# Recognition of a bacterial UspA domain by a minibinder

The starting design was an 82-residue minibinder that laid its third strand alongside a strand of its target, a bacterial UspA domain-containing protein. All structures and binding outcomes described here came from computation, and none was measured.

Target sequence: MTRRRRSYEAGHRPKFLVVIDDTPECDRAVYYASRRAGRTGAGMVMLRVIETKDRAPQWLGVADIMQAEQQEEADAVLARYAARANGIAGITPERVIREGDPATEITRLIDEDEDIAVLVLAAGDDKEGPGPLVTSLTKTAGSFPIPMGLVPGHLSDDELDAMT

Starting binder sequence: GEEDEFFIEMSEEGGLYIVRFKSSGLSFVFPNVEQLEDVREVIEDEIEVRFPEDEELRDEFMESFREWVEEMREEDDEERRR

Backbone model:
Amino acid sequence: MTRRRRSYEAGHRPKFLVVIDDTPECDRAVYYASRRAGRTGAGMVMLRVIETKDRAPQWLGVADIMQAEQQEEADAVLARYAARANGIAGITPERVIREGDPATEITRLIDEDEDIAVLVLAAGDDKEGPGPLVTSLTKTAGSFPIPMGLVPGHLSDDELDAMT
Amino acid sequence: GEEDEFFIEMSEEGGLYIVRFKSSGLSFVFPNVEQLEDVREVIEDEIEVRFPEDEELRDEFMESFREWVEEMREEDDEERRR
């Protein structure tokens, strides 16, 4: 893969993409991805998508204030998870905020950044499946460009650790 | 027991290729056959983490994985011929 040759060059290496949401299982995806990136020397990208469908379309002044508040909230959440990834494995993740539909924005980011090699998502504790986001992504593509790792939310740190 | 030695399931469902670590439920989902080679290192690393002292088991699984990948490629090639 050309990515392997590019990793001999400065500034080129594979990255894990982790989607940061408000679920408690999100931490399991962050933990897994951090441990893997630390073991392999891979980078990490954290993406938070602000869903614009739920914004109340109002007169211009109120909409701008609400948008700024959502941006600040997204920055704070990403900072907390980035600090967590750093504490787990010494990683400094790239932090990305997008606005729109999560499946669309995930796909766009992956298209823009060819170093993203694996999408890591948390799965809920029940057996209904991996959740609405994975369903949306798999419905849009037999051609989704990278594999998806699904991390069950009930796993302990020991169960996720890279033991040597 | 002995039935648990195949801790990793490889399957195809709904046009997706799935590699699932049975004991943990950790899984990797691949929407097309070309991506199976791209994830080989990830699979290999997970097997090494789980079986660090059993090189023969790791080699046996990686051979099974390669065989499964080849089977999926042959099926994809047949579907493209018309």

Binder S27 and V29 formed backbone hydrogen bonds with target L150 and M148, respectively. Around this pairing, binder L26 rested against target Y32 and V151, while binder F28, F30 and P31 followed the target chain past G149, P147 and F144. The binder's first helix ran from target F144 and P145 toward the positively charged R36 and R39. Every swap below was made in the binder.

## Trial 1. Positions 31 and 49

The swaps were P to S at position 31, in a loop against target F144, and V to E at position 49, on the helix against target R39 and A162.

Predicted affinity was essentially unchanged, and the starting design remained the running best. The serine met target S143 and hydrogen-bonded to the backbone of F144, while the glutamate formed a salt bridge with target R39. These polar gains may have merely offset the packing and nearby hydrogen bonds that were lost.

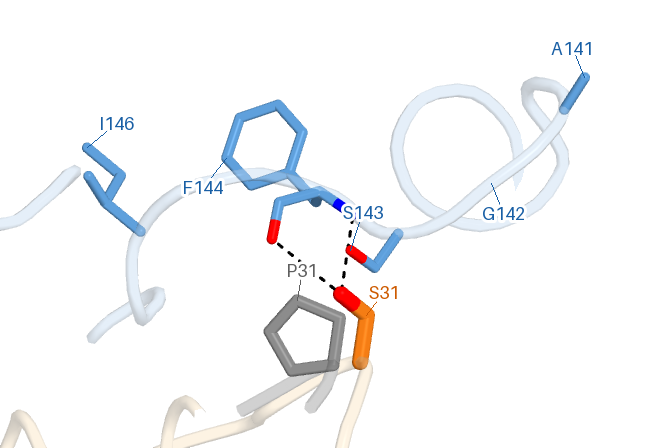
P to S at position 31 near target S143, F144 and I146, with the old side chain in gray, the new one in orange and target residues in blue. In every panel, a dashed line is a polar contact in that particular model; the discussion ignores those that don't recur across predictions.

## Trial 2. Positions 42 and 46

On the helix, V to I at position 42 altered a residue that lay against target R36 and hydrogen-bonded to it through backbone. E to N at position 46 replaced a hydrogen-bond partner of target Y32.

The modelled interface neither improved nor deteriorated appreciably, so neither swap was kept. Both new side chains only grazed the target, but binder S24 and L26 gained contact with target M163, which perhaps compensated.

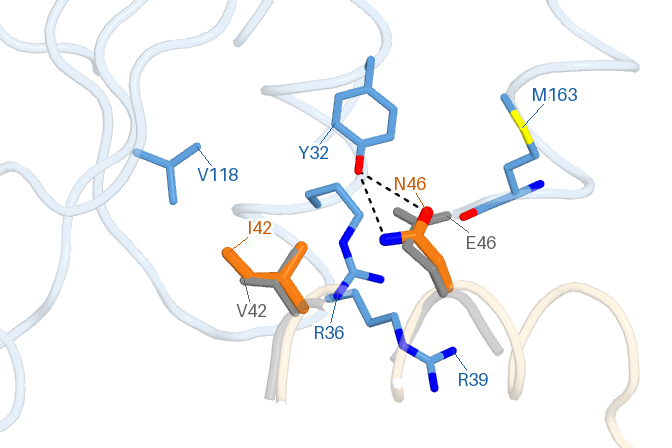
V to I at position 42 and E to N at position 46, with target Y32, R36, R39, V118 and M163.

## Trial 3. Positions 28 and 31

This trial combined F to L at position 28, whose ring lay over target G149, with P to S at position 31, beside target F144.

The pair was predicted to impair binding and was discarded. No reliable binding arrangement emerged. Since the serine had been tolerated in trial 1, suspicion fell on the leucine: glycine leaves an exposed patch that a flat ring may cover better.

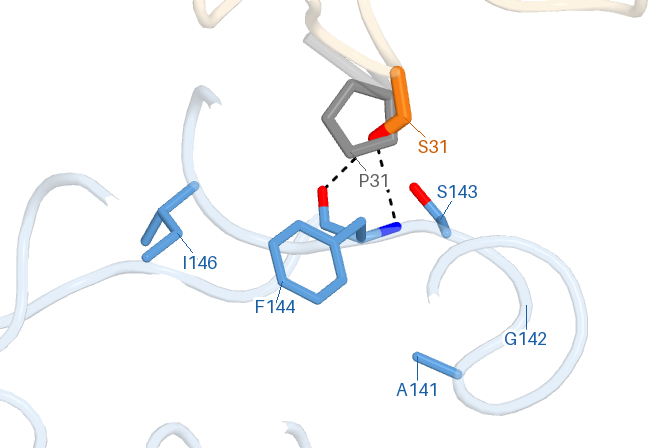
P to S at position 31, with target residues A141 to F144 and I146.

## Trial 4. Positions 16 and 27

L to F at position 16 enlarged a second-strand residue touching target T138. S to V at position 27 removed a hydroxyl where the binder's backbone paired with target L150.

The variant was a poorer predicted binder, and the starting design stayed ahead. Its placement on the target was uncertain, leaving no contacts to explain the result. Crowding by the ring and loss of the hydroxyl were both possible causes.

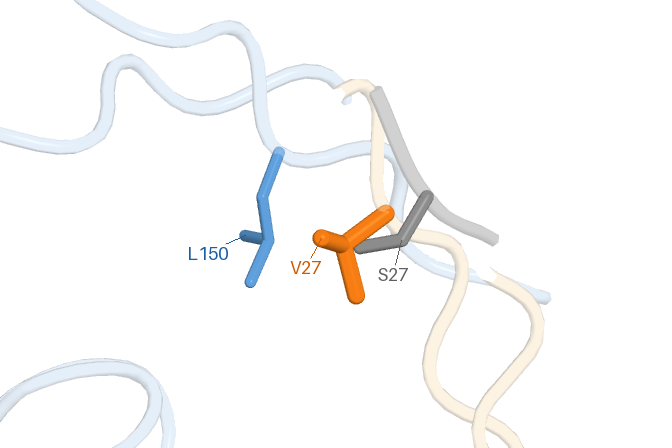
S to V at position 27, beside target L150.

## Trial 5. Positions 25 and 27

Both swaps fell in the pairing strand: G to A at position 25, which brushed target L150 and P152, and S to R at position 27, opposite target L150.

Predicted affinity was lower, and both were dropped. The complex could not be modelled with confidence. The strand may have needed glycine's flexibility, or the long, charged arginine may have been hard to accommodate.

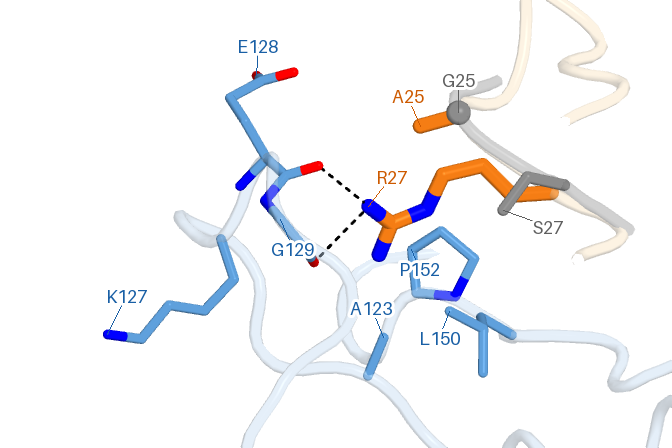
G to A at position 25 and S to R at position 27, with target K127, E128, L150 and P152 among the residues drawn.

## Trial 6. Positions 24 and 27

S to T at position 24 added a methyl group in the loop touching target L155. S to T at position 27 did the same at the backbone pairing with target L150.

Together they were predicted to improve binding, and this design became the running best. The threonines preserved the serines' contacts. On the helix, binder E48 gained a salt bridge with target R39, E41 reached target Y8, and V49 met target R36 as V42 and D45 lost their packing against it.

Threonine favors extended backbone while retaining a hydroxyl, so it may have steadied the strand. Valine, tried at position 27 in trial 4, has the branching without the hydroxyl, though it came with a different companion swap. Neither threonine could be credited alone.

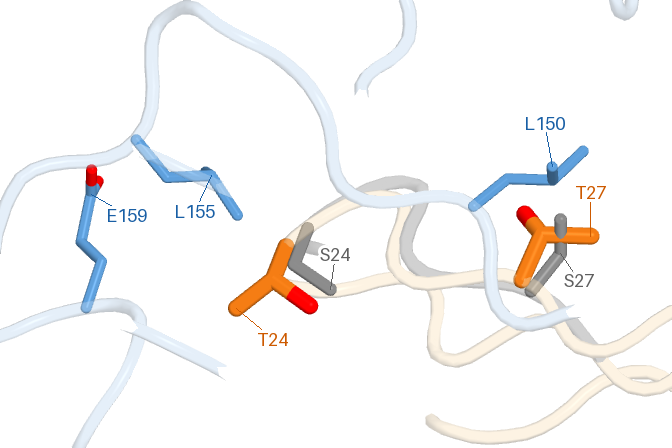
S to T at positions 24 and 27, with target L150, L155 and E159.

## Trial 7. Positions 29 and 42

V to H at position 29 changed a residue that paired with target M148 and leaned on L150. V to Y at position 42 changed one now only skimming target Y8 and V118.

The modelled interface deteriorated sharply, and the design from trial 6 was retained. No dependable placement was found. A polar histidine may have been ill suited to its greasy neighbors, or tyrosine too large for the space under the helix.

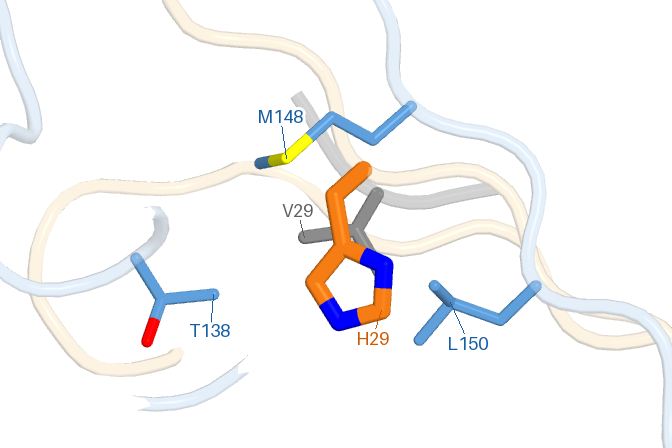
V to H at position 29, with target T138, M148 and L150.

## Trial 8. Positions 46 and 48

E to L at position 46 replaced a glutamate that hydrogen-bonded to target Y32 and formed a salt bridge with R36. E to D at position 48 shortened a salt-bridge partner of target R39.

These swaps were predicted to weaken binding and were set aside. The leucine made only glancing contacts, the aspartate made no lasting one, and binder D45 also lost its bridge to target R39. New hydrophobic contacts with target M148 and M163 apparently did not repay the loss of several charge pairs at once.

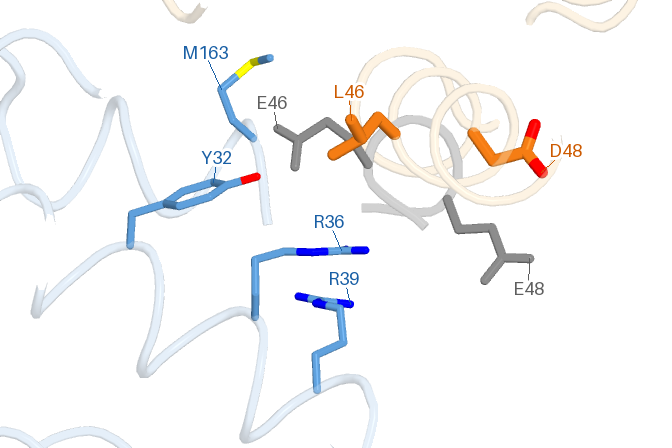
E to L at position 46 and E to D at position 48, with target Y32, R36, R39 and M163.

## Trial 9. Positions 25 and 48

G to Y at position 25 put a ring where the binder had lightly touched target L150 and P152. E to K at position 48 reversed the charge facing target R39.

Predicted affinity was much lower, so the running best stood. The binder had no well-defined position on the target. Repulsion between lysine and arginine was a plausible cause, as was the loss of glycine, which this trial shared with trial 5.

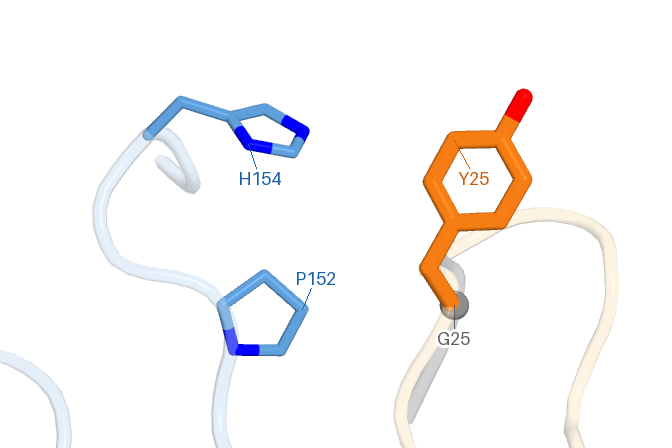
G to Y at position 25, near target P152 and H154.

## Trial 10. Positions 26 and 48

The swaps were L to F at position 26, which sat against target Y32 and V151, and E to R at position 48, which bridged to target R39.

The result was a poorer predicted binder, and it was not carried forward. The phenylalanine spread across target Y32, G149 to P152 and M163, but the arginine found no stable partner, and binder E41 and V49 lost their contacts with target Y8 and R39, respectively. Like charges may have loosened the helix, or the larger ring may have displaced it.

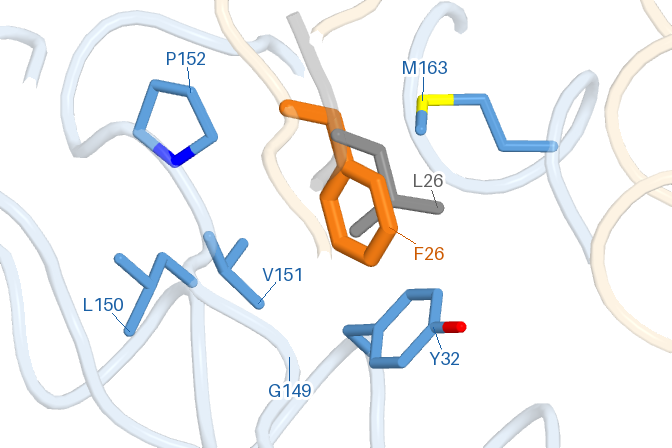
L to F at position 26, with target Y32, G149 to P152 and M163.

## Trial 11. Positions 39 and 42

Two helix valines changed: V to N at position 39, which rested on target P147, and V to L at position 42, which was in faint contact with target Y8 and V118.

The modelled interface improved greatly, making this the new running best. The asparagine stayed against target P147 and added a hydrogen bond to Y8, while the leucine settled onto target V118 and P147. Binder V29 and P31 also gained packing with target M148 and I146, respectively.

Leucine branches farther from the backbone than valine or isoleucine and is smaller than tyrosine, so it probably reached this hydrophobic patch without crowding it. Its contribution could not be separated from that of the new hydrogen bond.

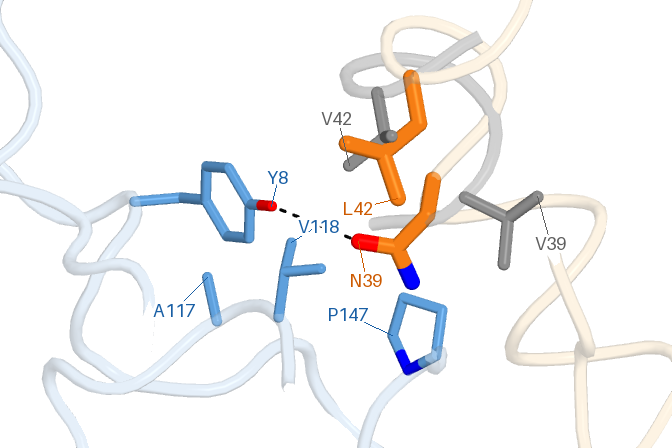
V to N at position 39 and V to L at position 42, with target Y8, A117, V118 and P147.

## Trial 12. Positions 45 and 48

D to T at position 45 and E to W at position 48 each replaced an acid that formed a salt bridge with target R39.

Predicted affinity hardly moved, and the design from trial 11 kept its place. Both new residues touched the target only marginally, while binder E46 gained packing with target Y32 and V49 with target A162. The two bridges thus seemed dispensable in this design, with E46 still present and no positive charge introduced.

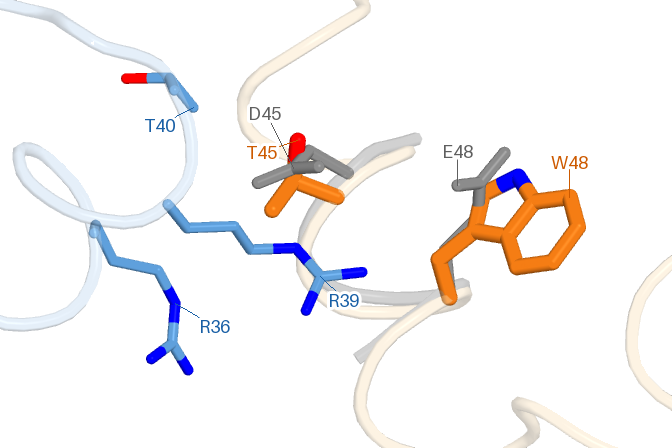
D to T at position 45 and E to W at position 48, with target R36, R39 and T40.

## Trial 13. Positions 16 and 49

L to K at position 16 put a charge on the residue touching target T138. V to E at position 49 did likewise against target R36 and R39.

The combination was predicted to impair binding and was rejected. The lysine made no persistent contact, and binder V29 lost its packing with target M148. The glutamate bridged to target R39, but binder E48 ceased to, suggesting that the acids competed. With the glutamate tolerated in trial 1, the lost hydrophobic packing was the likelier cost, although the surrounding design had since changed.

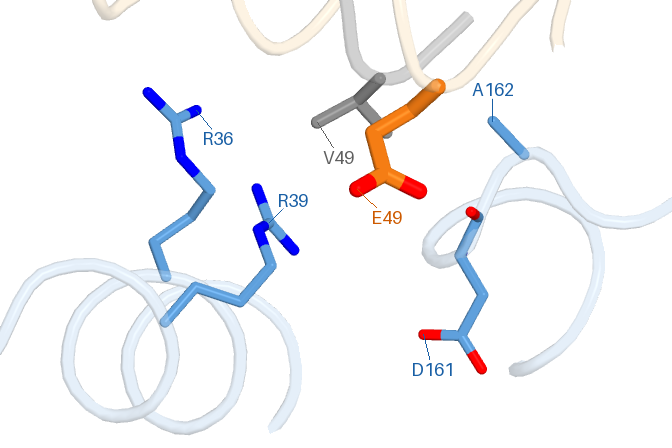
V to E at position 49, with target R36, R39, D161 and A162.

## Trial 14. Positions 26 and 49

L to V at position 26 shortened the side chain spanning target Y32 and V151. It came with V to E at position 49, next to target R36 and R39.

The modelled interface deteriorated, leaving the running best unchanged. The valine still touched target Y32 but no longer reached V151. The glutamate again took over the bridge to target R39 from binder E48, and binder R50 lost its packing with target A162. Together with trial 10, this hinted that leucine was a good size for position 26, though neither trial isolated it.

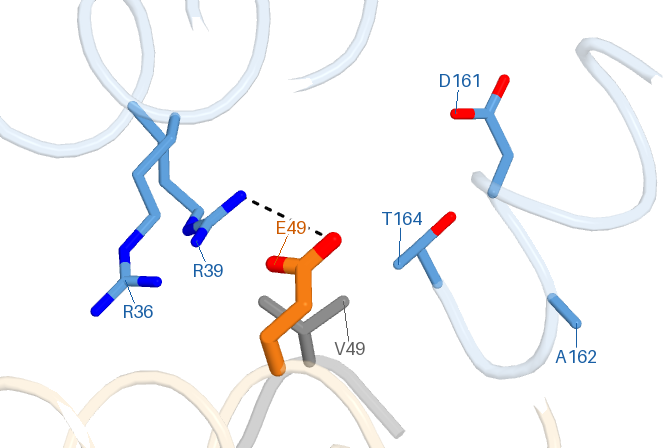
V to E at position 49, with target R36, R39, D161, A162 and T164.

## Trial 15. Positions 29 and 35

V to F at position 29 enlarged a residue lying on target M148 and L150. Q to L at position 35 replaced a helix residue that touched target P145 and hydrogen-bonded to its backbone.

The swaps were predicted to leave binding about the same and were not adopted. The phenylalanine kept the valine's backbone pairing and packing, so ring size alone was unlikely to explain the outcome with histidine in trial 7. The leucine gave up the hydrogen bond but lay against target P145 and I146, apparently an even exchange.

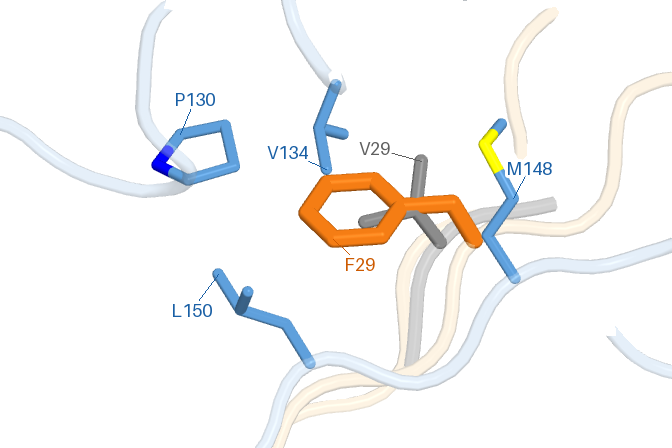
V to F at position 29, with target P130, V134, M148 and L150.

## The resulting design

The best design overall came from trial 11. It carried S to T at positions 24 and 27, V to N at position 39 and V to L at position 42. It was a far better predicted binder than the start, with a confidently modelled interface.

Final binder sequence: GEEDEFFIEMSEEGGLYIVRFKSTGLTFVFPNVEQLEDNRELIEDEIEVRFPEDEELRDEFMESFREWVEEMREEDDEERRR

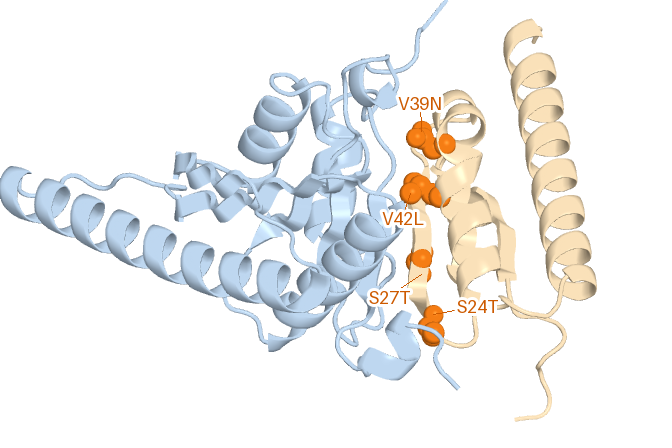
The whole final complex, with the target in pale blue, the binder in pale orange and the side chains that differ from the start as orange spheres.

## What this target wants from a binder

The predictions favored a strand paired through binder positions 27 and 29 with the backbone of target L150 and M148. They favored threonines at positions 24 and 27, glycine at 25, leucine at 26 spanning target Y32 and V151, and phenylalanine at 28 over target G149. Position 29 accepted valine or phenylalanine, and leucine at 16 maintained contact with target T138.

On the helix, the largest predicted gain came from asparagine at position 39, hydrogen-bonded to target Y8, together with leucine at 42, against target V118 and P147. Farther along, the predictions favored some acidic character facing target R36 and R39, although individual salt bridges were replaceable and an extra acid at position 49 brought no evident benefit.

The predictions argued against positive charge at position 48, replacing the glycine at 25, lysine or phenylalanine at 16, valine or arginine at 27, and histidine at 29 combined with tyrosine at 42. Because swaps were tried in pairs, these preferences are firmer for the combinations than for any single residue.